# Side-chain recognition between a minibinder and a Paramecium OTU protein

The target is an OTU domain-containing protein from Paramecium.

Target sequence: MIDVKGDGNCLFRCVALALQGTQNTHHDFRLMCANIIQENQTLFKDKIHQGMLKQYDPQKDVFQQYVQQVQNGQIMGGLIELQALSLGLNVEFNVEGIGNKLLDIGLSHNPKKQIELCRIKNDKYKDGHYMFKKIHKIKKKK

Starting minibinder sequence: MEEDDEKYRREVRRIMRPAVIMRRNGDDDPKKLKKMIKKLEKIAKKVSPHFRKFVKNLIKVIKDFQ

Predicted starting complex, target first:
Amino acid sequence: MIDVKGDGNCLFRCVALALQGTQNTHHDFRLMCANIIQENQTLFKDKIHQGMLKQYDPQKDVFQQYVQQVQNGQIMGGLIELQALSLGLNVEFNVEGIGNKLLDIGLSHNPKKQIELCRIKNDKYKDGHYMFKKIHKIKKKK
Amino acid sequence: MEEDDEKYRREVRRIMRPAVIMRRNGDDDPKKLKKMIKKLEKIAKKVSPHFRKFVKNLIKVIKDFQ
Repeated sequence: MIDVKGDGNCLFRCVALALQGTQNTHHDFRLMCANIIQENQTLFKDKIHQGMLKQYDPQKDVFQQYVQQVQNGQIMGGLIELQALSLGLNVEFNVEGIGNKLLDIGLSHNPKKQIELCRIKNDKYKDGHYMFKKIHKIKKKK
Repeated sequence: MEEDDEKYRREVRRIMRPAVIMRRNGDDDPKKLKKMIKKLEKIAKKVSPHFRKFVKNLIKVIKDFQ
């Protein structure tokens, strides 16, 4: 299991590490993620509500604020972002939490690779932290 | 060169839109995928080494659709 910088970009650093062997391209994965959410509102709009915003302006659309806050780094990233990334990168995510909770996350039809992550929450990472476990090919087509 | 990267980031997002739709629906189009790869390969030659690594990863992703 490989840890990544705990600067609010951990999910995207894990994805960059998994696919490119470096955390340094994490910002491009974040921008791609935000764009996918923006362009696929029918998939994501009903999953997004004002309570998920870091800053809420009641005069502006909640969905657009969410996309902007993902894009600008205010939102660290979670389920919605993993779903968006699965579409853009043709991957499935497997996320393990403390206590053997396993979640398969993906919206891509017939993904070719699985990225395994671990999510922890503790005194240091009160809002959660992602770490990279491994990436492997999915051998079956469906 | 980094200012040019931002122009190409927008172009890459535009190119990738059909790939996302194909993955969402499971309706891959080999001719569109091949065309997208050619466009991304041209962009990869014009961008900084940092962004090129990201673009090359996207090319690999699209090739794996097949």

All structures and outcomes here come from computation, not from measurement.

## Step 1: K53->Y + L58->I

The binder replacements K53->Y + L58->I are predicted to impair binding severely. In the parent, here the starting design, these helix 3 residues rest against target Q20 and M32, respectively. The variant cannot be placed reliably on the target, so its contacts are unknown, and neither replacement can be blamed separately.

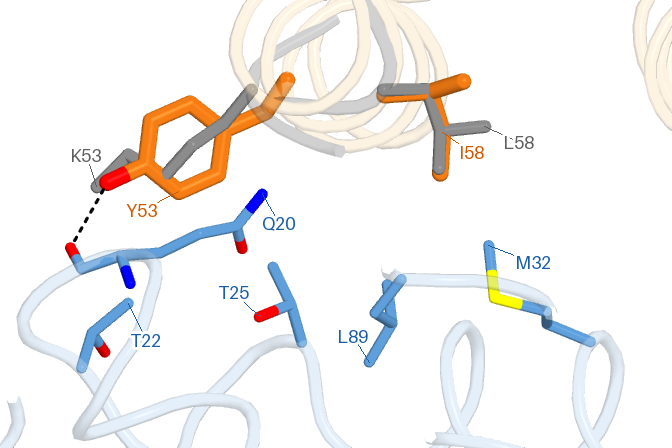
K53->Y + L58->I near target Q20, T25 and M32, with old side chains gray, new ones orange and target residues blue. Only one of the repeated predictions is pictured each time, with dashes for its possible hydrogen bonds; a bond that most other predictions lack is treated as absent in the text.

## Step 2: R9->E + N57->L + D64->K

With R9->E + N57->L + D64->K, computed binding goes down sharply. Binder R9 and D64 form salt bridges with target D28 and K113, while binder N57 meets target Q20. Reversing both charges could turn attraction into repulsion, although no dependable complex emerges to show this.

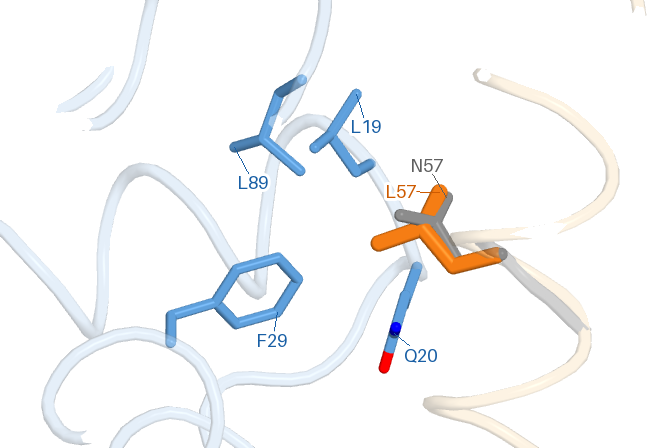
N57->L, overlaid on the parent's pose, near target L19, Q20, F29 and L89.

## Step 3: L58->V

On its own, L58->V is predicted to be very harmful. The parent's leucine reaches target M32, whereas the variant's position is uncertain. Valine, like the isoleucine of step 1, branches next to the backbone, which may disturb helix 3 or its packing at this site.

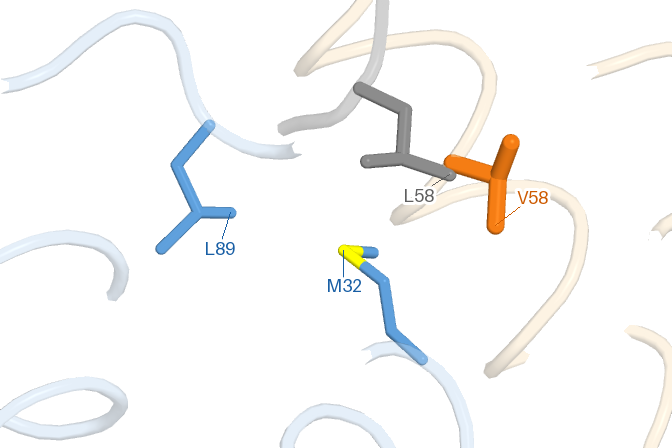
L58->V beside target M32 and L89.

## Step 4: K53->N

The replacement K53->N is predicted to impair binding. Lysine lies against target Q20, but asparagine finds no lasting partner, and binder R23 loses a hydrogen bond to the backbone of target H109. Asparagine is probably too short to supply the contact that lysine's long stem provides.

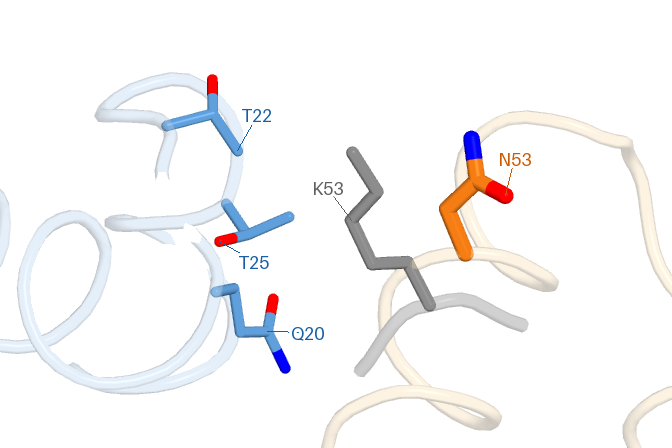
K53->N near target Q20, T22 and T25.

## Step 5: R9->V + N57->L + D64->S

Computed binding falls steeply with R9->V + N57->L + D64->S. Neutral side chains cannot keep the salt bridges to target D28 and K113, and no trustworthy arrangement is found. This step shares with step 2 the leucine near target Q20, so the charge changes may not be the only cause.

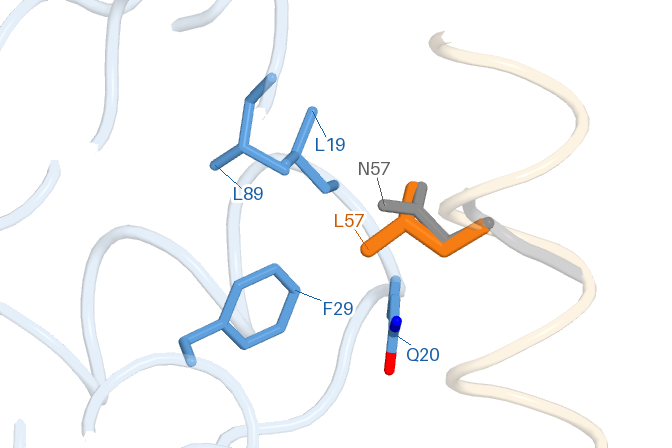
N57->L, superimposed on the parent's pose, with target L19, Q20, F29 and L89.

## Step 6: D64->F

D64->F is predicted to impair binding greatly. An aspartate paired with target K113 becomes a bulky nonpolar ring, and the binding mode is unresolved. The cost may come from the missing charge or from a ring poorly suited to a patch of target lysines.

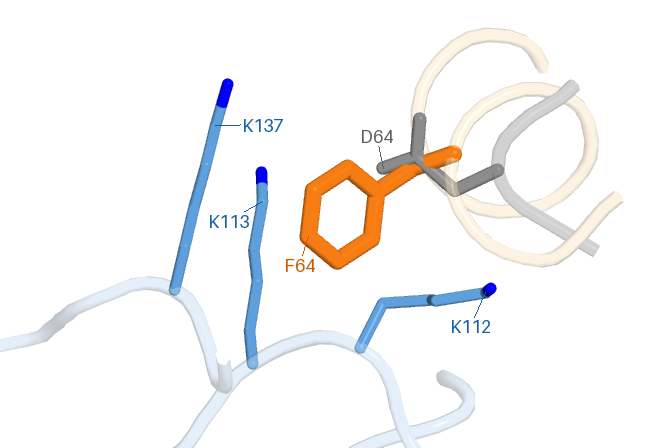
D64->F, overlaid on the parent's pose, near target K112, K113 and K137.

## Step 7: N57->R + K60->R

Together, N57->R + K60->R are predicted to be strongly harmful. In the parent, still the starting design, N57 contacts target Q20 and K60 only grazes target K113. The variant has no reliable placement; plausibly, a large charged group at position 57 fits badly near target L19 and F29.

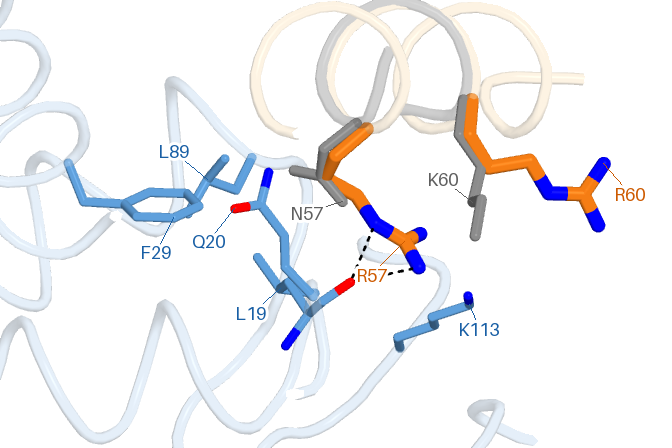
N57->R + K60->R with target L19, Q20, F29 and K113.

## Step 8: N57->V

N57->V is predicted to improve binding greatly, and the variant becomes the parent. Valine keeps the contact with target Q20 and adds target L19 and F29, suggesting that a compact hydrophobic group suits this patch better than a polar amide. Binder K53 exchanges its packing against target Q20 for a hydrogen bond from its own backbone. Binder L58 loses touch with target M32, so that contact alone is unlikely to explain step 3.

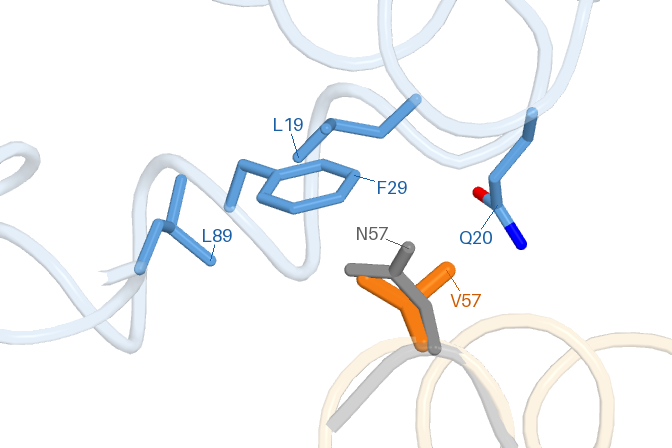
N57->V among target L19, Q20, F29 and L89.

## Step 9: R23->H + F51->L

R23->H + F51->L is predicted to be harmless but brings no gain, so the parent stays. Histidine still hydrogen-bonds to target N90, but leans against target H109 without bonding to its backbone. Leucine retains little of phenylalanine's contact with target D28, and binder D64 loses its salt bridge. New contacts may compensate: binder R13 bonds to target N35 and E39, and binder V20 reaches target G88.

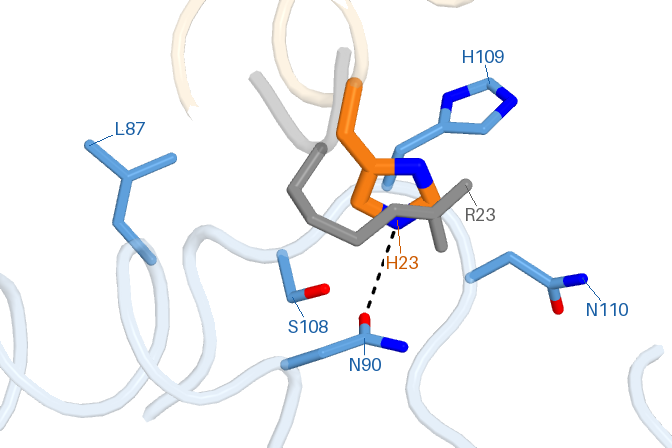
R23->H near target L87, N90 and H109.

## Step 10: R23->K + K53->M

Computed binding goes up with R23->K + K53->M, and both are carried forward. Lysine keeps the packing against target N90 and the backbone-to-backbone bond with target H109, but gives up arginine's other hydrogen bonds. Methionine preserves the backbone bond to target Q20 and reaches target T25, perhaps because it is long, flexible and uncharged.

Binder H50 also gains a hydrogen bond to the backbone of target N24, while the salt bridge from binder D64 to target K113 disappears and thus seems dispensable. Neither replacement can be credited alone.

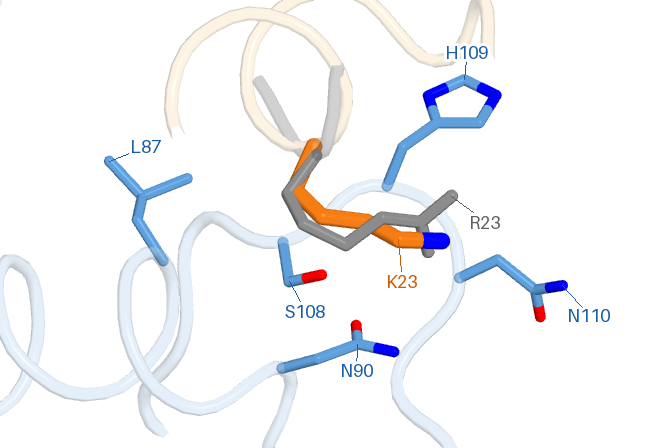
R23->K near target L87, N90 and H109.

## Step 11: F54->Y + K60->R + Q66->R

The combination F54->Y + K60->R + Q66->R is predicted to impair binding severely. Binder F54 nestles against target D28, F29 and M32, where an added hydroxyl might be costly to bury. Binder K60 and Q66 lie near target K113 and K112, which could repel arginines. Without a credible model of the complex, these explanations remain open.

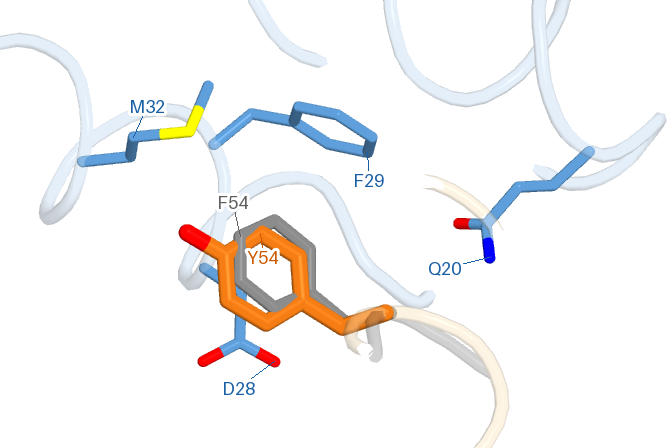
F54->Y, overlaid on the parent's pose, with target Q20, D28, F29 and M32.

## Step 12: G26->H + D64->Q

After G26->H + D64->Q, computed binding drops far below the parent's. Binder G26 merely brushes target H109, and binder D64 now only skims target N90, K112 and K113. These faint contacts do not explain the result, and the variant's own are undetermined. The binder's loop may need glycine's backbone freedom.

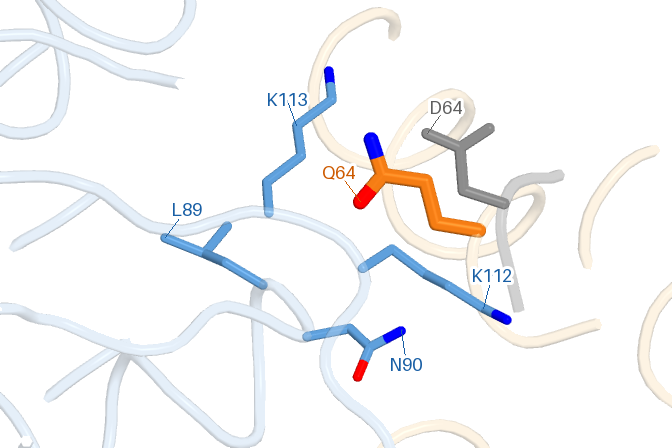
D64->Q, superimposed on the parent's pose, near target N90, K112 and K113.

## Step 13: V61->Y

V61->Y is predicted to be highly harmful. Valine on helix 3 makes a hydrophobic contact with target L89, whereas the tyrosine variant settles into no clear orientation. The much larger ring probably crowds the space between helix and target.

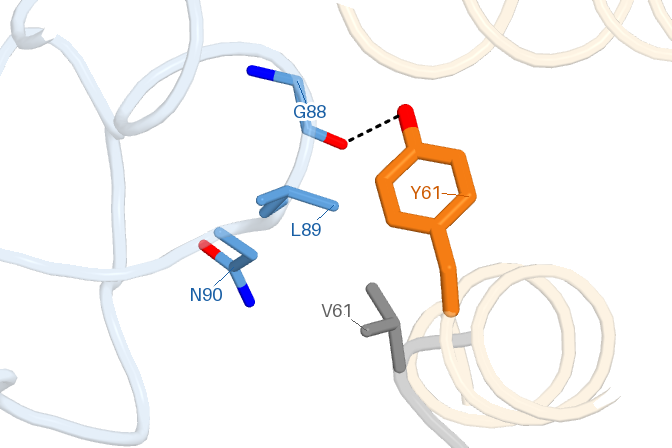
V61->Y beside target G88, L89 and N90.

## Step 14: R24->L + F54->Y

With R24->L + F54->Y, computed binding goes down by a wide margin. Binder R24 lies along target L43 and hydrogen-bonds to target N40 and T42, bonds a leucine side chain cannot make. The new geometry is uncertain. Tyrosine at position 54 recurs from step 11, which casts suspicion on its hydroxyl without isolating it.

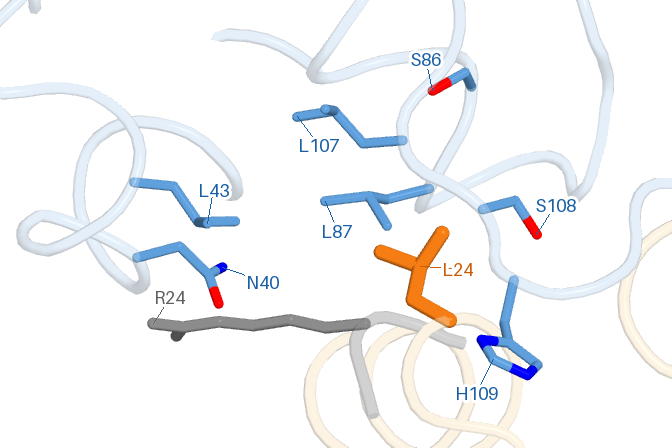
R24->L, overlaid on the parent's pose, near target N40, L43 and L87.

## Step 15: V20->I + K60->N + D64->N

V20->I + K60->N + D64->N is predicted to impair binding greatly. Binder V20 fits against target I36 and L87, where even one more carbon may be too much. Any relief from removing binder K60's charge beside target K113 is outweighed, and two asparagines might also weaken helix 3. No dependable structure distinguishes these possibilities.

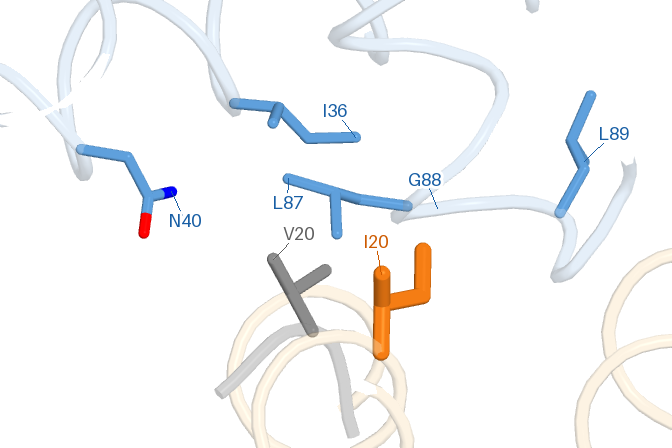
V20->I, superimposed on the parent's pose, near target I36, N40 and L87.

## Step 16: I21->R

I21->R is predicted to be helpful and enters the parent. Neither side chain at this helix 1 position touches the target consistently, so contacts do not explain the gain. An effect on the binder's own surface or overall charge is possible.

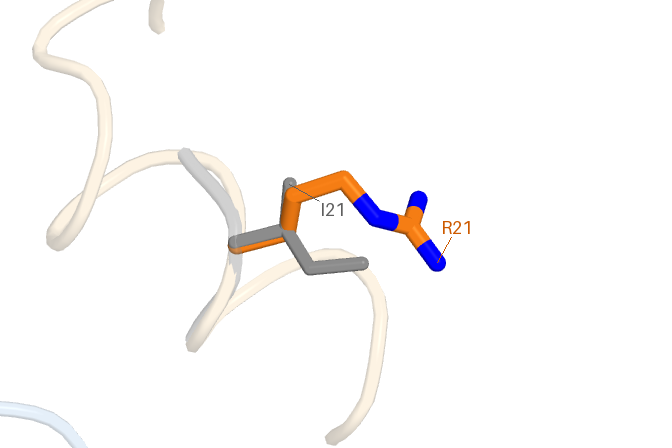
I21->R, with no target residue near enough to be drawn.

## Step 17: F65->K

Computed binding goes down sharply with F65->K, and the parent keeps phenylalanine. Both side chains lie against target N90, so no lost partner accounts for the drop. A broad nonpolar ring may support the end of helix 3 better than a flexible charged chain.

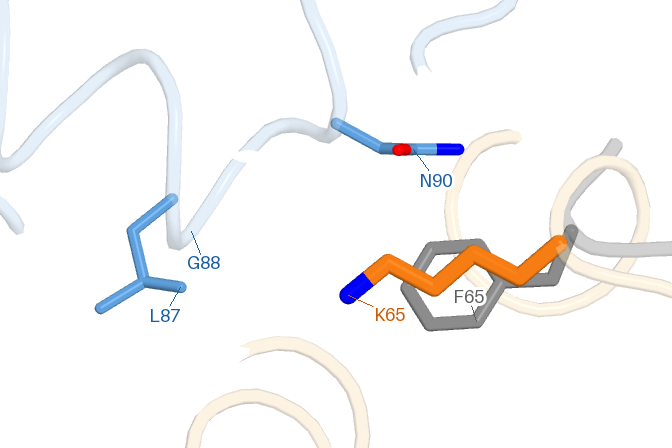
F65->K beside target L87, G88 and N90.

## Step 18: R13->F + K23->I + H50->D

R13->F + K23->I + H50->D is predicted to improve binding, and all are retained. Where arginine meets only target N35, phenylalanine also covers target L31 and M32. Isoleucine adds target L87 and S108 while keeping target N90 and the backbone bond to target H109. Aspartate gives up histidine's packing against target N24 and T25, only skirting target T25 and D28.

Elsewhere, binder R9 gains target L31, binder M53 shifts its packing from target T25 to Q20, and binder R24 trades its hydrogen bonds for contact with target L87. Broader hydrophobic contact plausibly outweighs the polar losses, though individual contributions cannot be separated.

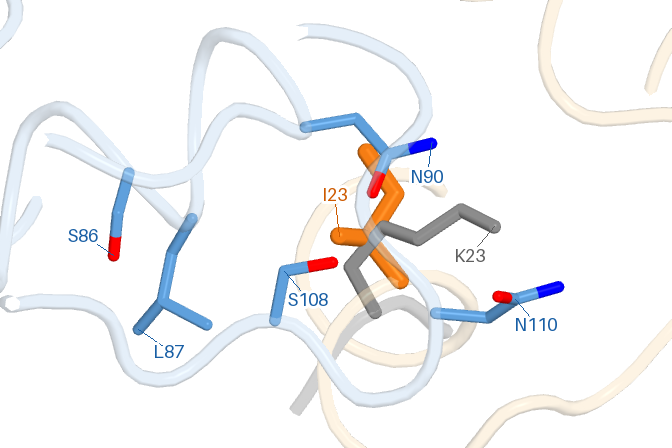
K23->I among target L87, N90 and S108.

## What the target asks of a binder

The design from step 18 is the best overall, with computed binding far above the start. Its net replacements are R13->F + I21->R + R23->I + H50->D + K53->M + N57->V.

Final sequence: MEEDDEKYRREVFRIMRPAVRMIRNGDDDPKKLKKMIKKLEKIAKKVSPDFRMFVKVLIKVIKDFQ

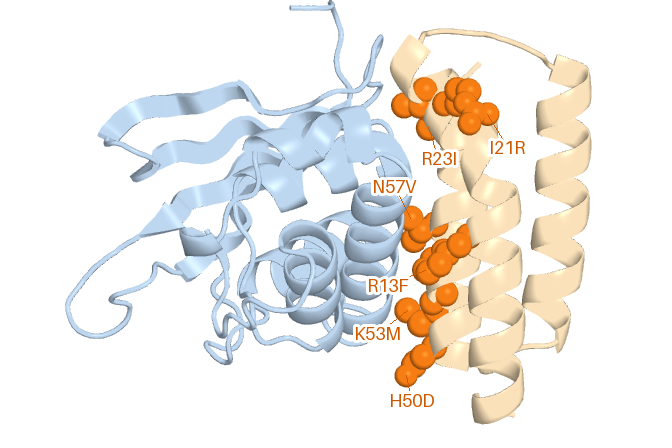
The whole final complex, with the target pale blue, the binder pale orange and side chains that differ from the start as orange spheres.

The predictions favor two binder helices presenting nonpolar side chains of well-matched size. On helix 3, the clearest preference is compact V57 against target L19, Q20 and F29. Around it, the favored binder has aromatic F54 against target D28, F29 and M32, small V61 against target L89, and a long side chain such as M53 beside target Q20.

On helix 1, the favored design places F13 over target L31, M32 and N35, and gathers V20, I23 and R24 around target L87. Position 23 accepts varied side chains, and every retained version pairs its backbone with target H109. Binder R9 and R17 supply positive charges for target D28 and E39, while binder R21 is favored without a steady contact.

The predictions argue against large rings at binder positions 61 and 64, asparagine at 53, valine at 58 and lysine at 65. Tyrosine at 54, leucine or arginine at 57, and loss of the positive charge at 9 also look unfavorable, although that evidence comes only from combined replacements.